Interviewer: The target is an archaeal PTS EIIB type-2 domain-containing protein: MAYRILIVTGVGTGGWTSKIAADRVQEELRKRGFEVETKTCMVADLKILLKSWKPDVLISLIGEPTDLQVPEEIPIFNGICLISGVGMEPLLNDIIKILKKKTA

The starting binder is an antibody Fv: VH: QVQLVQSGAEVKKPGASVKVSCKASGYTFTNYDMHWVRQAPGQGLEWMGYILIRFGFTKYNEKFRGKATMTSDTSASTAYMELSSLRSDDTAVYYCARIPDDGEAMDYWGQGTTVTVSS VL: DIVMTQSPSTLSASVGDRVTITCKASQDIKNELAWYQQKPGKAPKLLISDATTLQSGVPSRFSGSGSGTEFTLTISSLQPDDFATYFCQQYYTSSATFGQGTKLEIK

Predicted starting complex, target first:
């Protein structure tokens, strides 16, 4: 079973930018031994998507990811570093910590 | 009306460099990615990379890393692609193309810039 | 890298024909595929996004179908303006790839 990672986008971070972020997090977690699948969605579609697809981790490409109506058990991270490719290690370490708890 | 206007054709000798421009109008330049695609004579389309205009971040197809440099000038609504150390197999038409905010396909393309490299 | 393979490479047809062009992906790309039309000396033009969504201003004789690994562009009644080269493109990954193209010629 693959871990589920949801990338949430808005104006200026959709399209190809969200693909970059999704690919990078998938590649980096795969290198570290995690089987993951990613999905992207616009913030407007988030509530509907969460009814049918439960992510293990949510990564926000929105500059101020407050007021996302997300179940408390789903951790939310700022994913801007996945766009640049610079300074990703702290984010990846935090995600891995969460994923390891789910297998323990 | 969205429009991407590229600089004119260039004839270069091997070893030179060339900088192609792509001037955008009719939309908010900083809200879109600019992609570059090449087409060698009689060949298909080949993705070269992009620049995310808002942040200035780039990603290159590995084949073109070190060959192509993509930049932008947001005050001029213009994207640039520079090719260095030109060889005869760099002869191609080079296109800029944008991807819309809520989509993933290249909905508007520049007219293309022919770069010819010959001795 | 995801390889996109188009067939046929060249297609000869007459005005009024129904034509189909196939694009096969080397892995599952869901519906994240576009079709482009390119006429000689011109930039490509987007026809279809997300495998089936017809772009504004594109004639309704064009349609797209498929998901996963196999996709089809159909022209229901070929017109003189439709003789061109057609490309598919995947955008499932950030390392986008194009099919090699299908040249549609007058028979």
């Amino acid at each position: 079973m693959a871990y589920r990672i949801l990338i949430v986008t808005g104006v200026g971070t959709g399209g190809w930018t969200s693909k970059i972020a999704a690919d990078r997090v998938q590649e980096e977690l795969r290198k570290r031994g995690f089987e993951v699948e990613t999905k992207t969605c616009m913030v407007a579609d988030l509530k509907i998507l969460l009814k049918s697809w439960k992510p293990d981790v949510l990564i926000s490409l929105i500059g101020e990811p407050t007021d996302l109506q997300v179940p408390e058990e789903i951790p939310i991270f700022n994913g801007i570093c996945l766009i640049s490719g610079v300074g990703m290690e702290p984010l990846l370490n935090d995600i891995i910590k969460i994923l390891k708890k789910k297998t323990a | 009306q969205v429009q991407l206007v590229q600089s004119g054709a260039e004839v270069k000798k091997p070893g030179a460099s060339v900088k192609v421009s792509c001037k955008a109008s009719g939309y908010t330049f900083t809200n879109y990615d600019m992609h570059w695609v090449r087409q060698a004579p009689g060949q298909g389309l080949e993705w070269m990379g992009y620049i995310l205009i808002r942040f200035g971040f780039t990603k290159y197809n590995e084949k073109f890393r070190g060959k192509a440099t993509m930049t932008s000038d947001t005050s001029a609504s213009t994207a640039y692609m520079e090719l260095s150390s030109l060889r005869s197999d760099d002869t191609a038409v080079y296109y800029c193309a944008r991807i819309p905010d809520d989509g993933e396909a290249m909905d508007y393309w520049g007219q293309g810039t022919t770069v010819t490299v010959s001795s | 890298d995801i390889v996109m393979t188009q067939s046929p490479s060249t297609l000869s047809a007459s005005v009024g024909d129904r034509v189909t062009i196939t694009c096969k992906a080397s892995q599952d790309i869901k519906n994240e595929l576009a079709w482009y039309q390119q006429k000689p000396g011109k930039a490509p033009k987007l026809l279809i996004s997300d495998a089936t969504t017809l772009q504004s201003g594109v004639p309704s004789r064009f349609s797209g179908s498929g998901s996963g690994t196999e996709f089809t562009l159909t022209i229901s009644s070929l017109q003189p303006d439709d003789f061109a080269t057609y490309f598919c493109q995947q955008y499932y990954t950030s390392s986008a790839t194009f099919g090699q193209g299908t040249k549609l010629e007058i028979k």

Where is the site?

Designer: It spans target loop residues V11 to G15 and helical residues W16, T17, K19, I20, D23, I83 and S84. Binder residues carry H: or L: for the heavy or light chain, each numbered sequentially; target residues have no prefix. Every structure and binding effect described here is computed, not measured.

Interviewer: Round one is H:H35->Y/L:S94->D, on a start too uncertainly placed to assign contacts. What happens?

Designer: Predicted affinity is lower, so the start remains the incumbent, our best design so far. The variant is no more clearly placed, leaving the cause open.

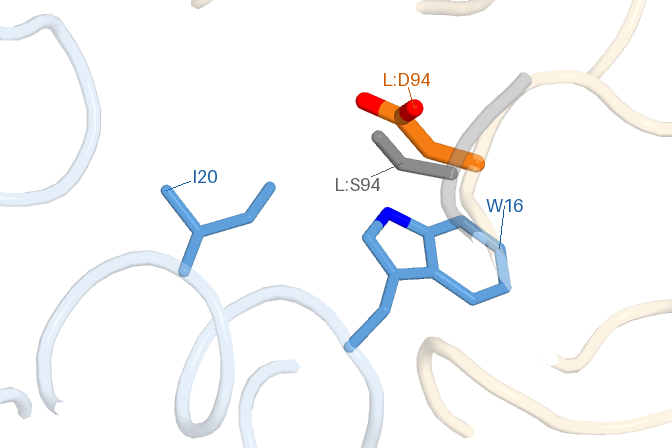
L:S94->D near target W16 and I20, with the old binder laid onto the new pose, the old side chain gray, the new orange and target residues blue. These views use one predicted model apiece and draw its polar contacts as dashes; the text follows the consensus of the predictions, so the two can differ.

Interviewer: What about H:E104->Y in CDR-H3, again without known prior contacts?

Designer: The modelled interface improves, and this becomes the incumbent. Tyrosine rests against G15 and K19; its flat ring plausibly suits the backbone that glycine leaves exposed.

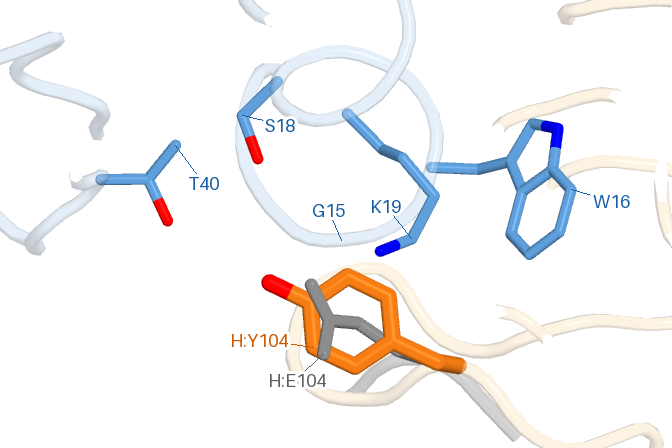
H:E104->Y with target G15, W16, S18, K19 and T40.

Interviewer: Next is L:Y91->E/L:Y92->W in CDR-L3. L:Y91 touches W16 and hydrogen-bonds to K19 through its backbone; L:Y92 grazes K19 and D23.

Designer: This is a poorer predicted binder, with no dependable placement. Putting a charge beside W16 may be costly, but neither change is isolated.

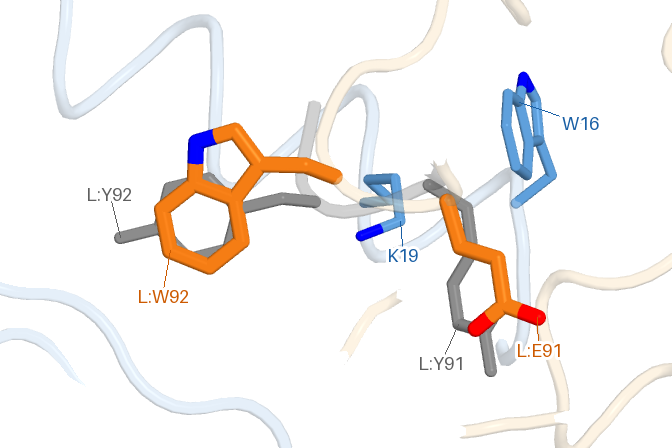
L:Y91->E/L:Y92->W with target W16 and K19.

Interviewer: And H:F57->V, where the CDR-H2 phenylalanine lies against I83 and S84?

Designer: Predicted affinity is higher, so valine stays. It keeps the S84 contact, while H:F55 reaches T17 and H:D101 bonds to the T13 backbone. Less bulk may let neighboring loops settle closer.

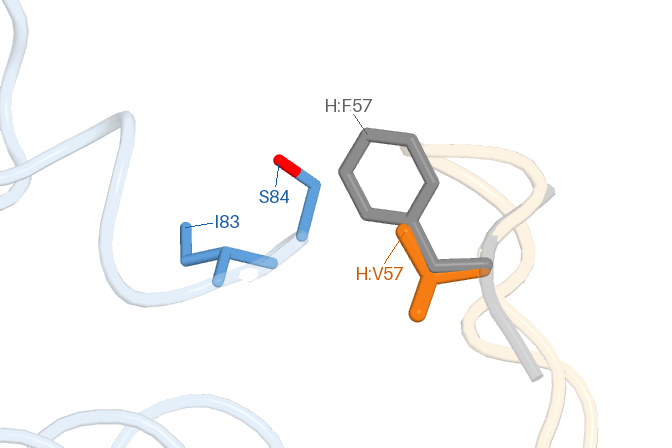
H:F57->V with target I83 and S84.

Interviewer: Now H:D101->V/H:A105->Y. The aspartate touches V11 and G12 and hydrogen-bonds to the backbone from G12 to G15; the alanine has no consistent contact.

Designer: The modelled interface improves greatly, and both carry forward. Yet valine retains only the backbone bond to G15, and tyrosine makes no lasting contact. The L:E32 salt bridge to K19 and L:S94 packing against W16 also disappear. The contacts do not explain this gain.

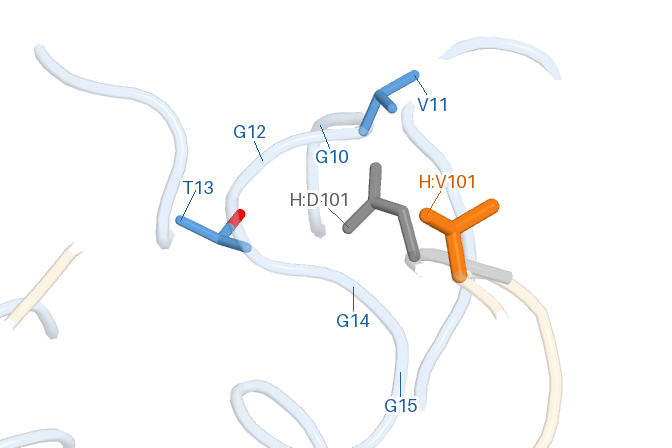
H:D101->V with target residues G10 to G15.

Interviewer: How does L:Y91->W fare, replacing the tyrosine that meets W16 and K19?

Designer: Predicted affinity is about level, and the incumbent stands. Tryptophan preserves both the packing and the backbone bond, suggesting that either aromatic ring serves.

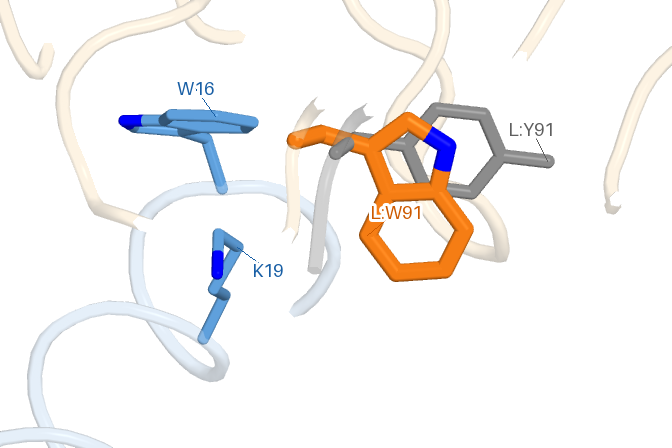
L:Y91->W with target W16 and K19.

Interviewer: H:Y50->V replaces a CDR-H2 ring touching W16 and I20. The result?

Designer: It is a comparable predicted binder, so tyrosine stays. Valine reaches only W16, but H:K59 picks up I20, H:D33 bonds to the W16 backbone, and the L:E32 salt bridge returns. These may compensate.

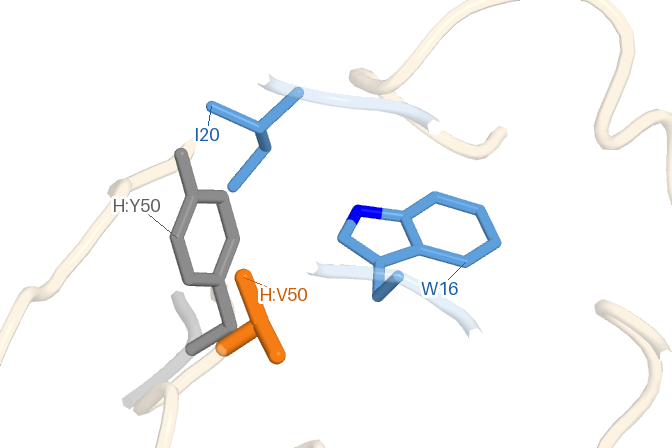
H:Y50->V with target W16 and I20.

Interviewer: What of H:V57->W, at the valine touching S84?

Designer: The modelled interface deteriorates sharply. Tryptophan covers I83 and S84, and L:E32 pairs with K19, but H:L52 loses W16 and T17, and H:N31 loses G12. Like phenylalanine, a large ring here probably hinders packing elsewhere.

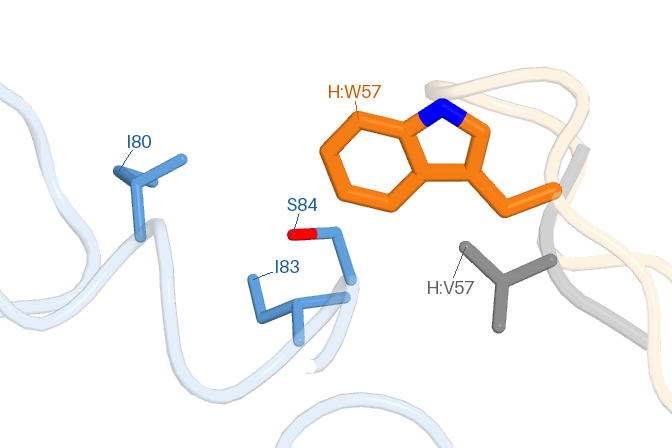
H:V57->W with target I80, I83 and S84.

Interviewer: Then L:S94->E, where serine only brushes W16, K19, I20 and D23?

Designer: Predicted affinity is far lower. Glutamate presses against I20, and its charge may be unwelcome beside that hydrophobic residue and the acidic D23.

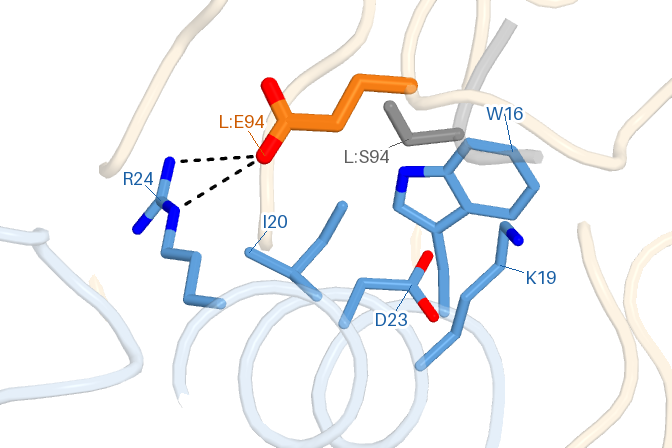
L:S94->E with target W16, K19, I20, D23 and R24.

Interviewer: H:R54->H/L:S94->D changes that serine along with an arginine that packs against G12 and bonds to its backbone.

Designer: That is a much poorer predicted binder. Histidine scarcely reaches G12 and aspartate meets I20, although H:D33 gains a bond to the W16 backbone. The missing arginine, the added acid or both could be responsible.

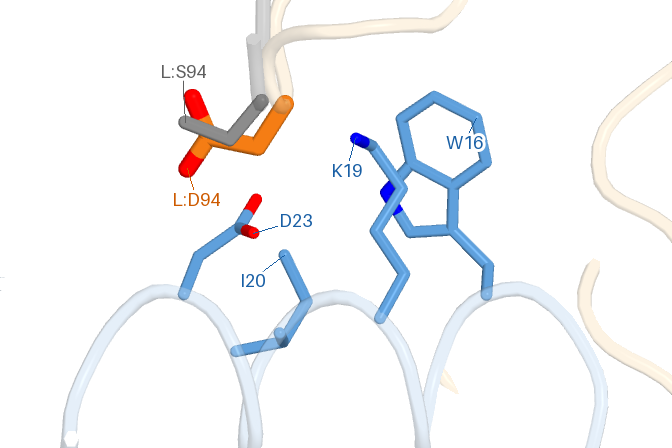
L:S94->D with target W16, K19, I20 and D23.

Interviewer: Consider H:L52->W/L:Y92->W. Leucine contacts W16, T17 and I20, while the tyrosine's backbone bonds to K19.

Designer: Predicted affinity is much lower. L:W92 keeps its bond, and H:W52 bonds to the G12 backbone and touches T13, T17, L61, I80 and I83. H:Y50 and H:F55 also gain contacts, but H:D33 loses W16 and its bond to the T17 backbone, and H:N31 loses G12. The added contacts may displace more valuable ones.

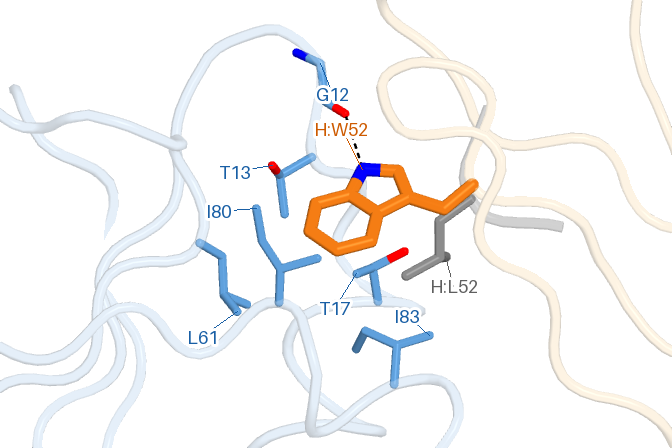
H:L52->W with target G12, T13, T17, L61, I80 and I83, the old binder laid onto the new pose.

Interviewer: And H:V101->D/H:Y104->H? Valine shares a backbone bond with G15; tyrosine lies against G15, W16 and K19 and bonds to T40.

Designer: This better predicted binder becomes the incumbent. Aspartate keeps the backbone bond, while histidine keeps the packing and trades the T40 bond for one to the G15 backbone. That could help, but the pairing prevents crediting either change.

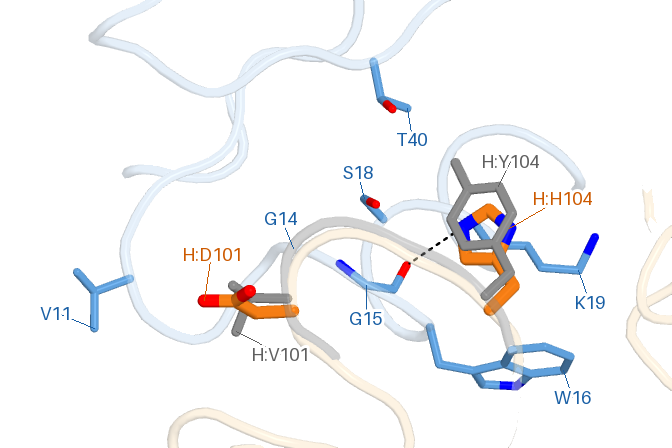
H:V101->D/H:Y104->H with target V11, G14, G15, W16, S18, K19 and T40.

Interviewer: Next comes H:F55->L/L:Y91->E. Phenylalanine touches T13, T17 and I83; tyrosine still meets W16 and K19.

Designer: The modelled interface deteriorates severely, leaving no reliable placement. Both variants containing L:E91 share that uncertainty, though losing the phenylalanine ring may also matter.

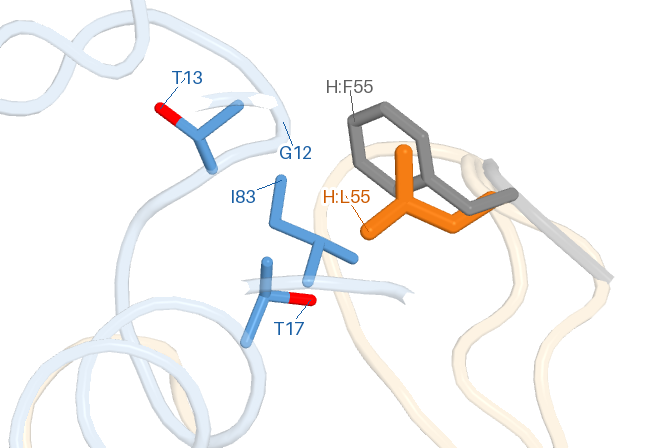
H:F55->L with target G12, T13, T17 and I83, the variant laid onto the earlier design's pose.

Interviewer: What does H:D33->I do? This CDR-H1 aspartate touches W16 and hydrogen-bonds to both the backbone and side chain of T17.

Designer: Predicted affinity is far lower, and the binder's position becomes uncertain. Isoleucine's side chain cannot accept those hydrogen bonds, which is the likely cause.

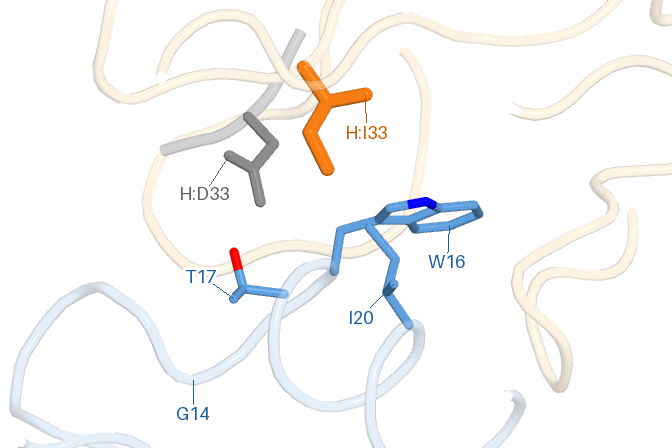
H:D33->I with target G14, W16, T17 and I20.

Interviewer: And H:D33->W, at the same contact with W16 and T17?

Designer: It too is a far poorer predicted binder, without a settled position. Aromatic bulk apparently cannot replace a compact hydrogen-bond acceptor.

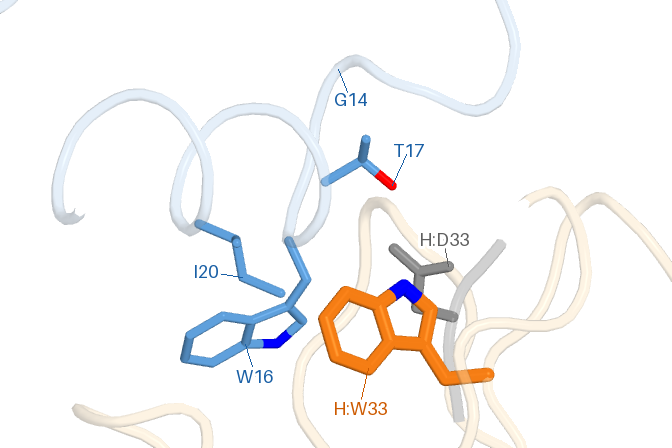
H:D33->W with target G14, W16, T17 and I20.

Interviewer: How about H:H35->L, where histidine rests against W16?

Designer: The modelled interface deteriorates greatly. Leucine makes no stable contact, and H:D33 stops packing against W16, though it bonds to that residue's backbone and H:D101 gains V11 and G12. Histidine probably helps shape the pocket around W16.

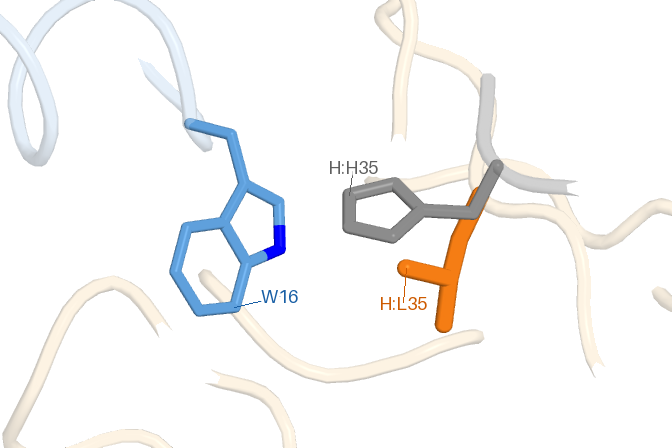
H:H35->L with target W16.

Interviewer: Take H:N31->D/H:H104->Y. Asparagine skims V11 and G12; histidine bonds to the G15 backbone and touches G15, W16 and K19.

Designer: Predicted affinity is essentially unchanged, so the incumbent stays. Aspartate remains peripheral, and tyrosine keeps the packing while bonding to T40 instead. Either ring appears workable.

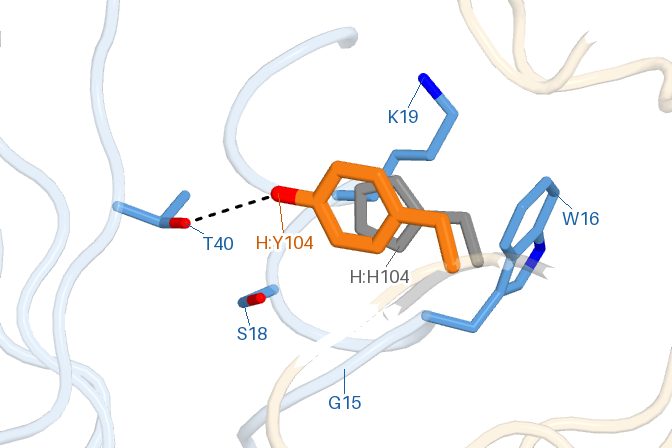
H:H104->Y with target G15, W16, S18, K19 and T40.

Interviewer: Which design is best overall?

Designer: The incumbent from round twelve: VH: QVQLVQSGAEVKKPGASVKVSCKASGYTFTNYDMHWVRQAPGQGLEWMGYILIRFGVTKYNEKFRGKATMTSDTSASTAYMELSSLRSDDTAVYYCARIPDDGHYMDYWGQGTTVTVSS VL: DIVMTQSPSTLSASVGDRVTITCKASQDIKNELAWYQQKPGKAPKLLISDATTLQSGVPSRFSGSGSGTEFTLTISSLQPDDFATYFCQQYYTSSATFGQGTKLEIK

It differs from the start by H:F57->V/H:E104->H/H:A105->Y and is a far better predicted binder, with a confidently modelled interface.

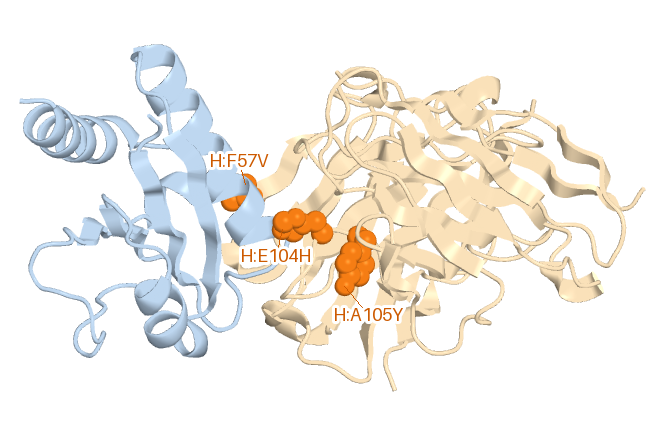
The final complex, with the target pale blue, the binder pale orange and side chains differing from the start as orange spheres.

Interviewer: What does this target want from a binder?

Designer: The predictions favor enclosing W16 with H:H35, H:Y50, H:L52, H:I99 and an aromatic at L:91, while H:D33 accepts hydrogen bonds from T17. They favor histidine or tyrosine at H:104 against G15 and K19, and a small side chain at H:57 beside I83 and S84. H:R54 and H:F55 cover the target loop, while H:101 and L:92 bond through their backbones. The models disfavor hydrophobic replacements for H:D33, leucine at H:35, bulk at H:57 and acids at L:94. Glutamate at L:91 and tryptophan at H:52 also look risky, though that evidence comes only from paired changes.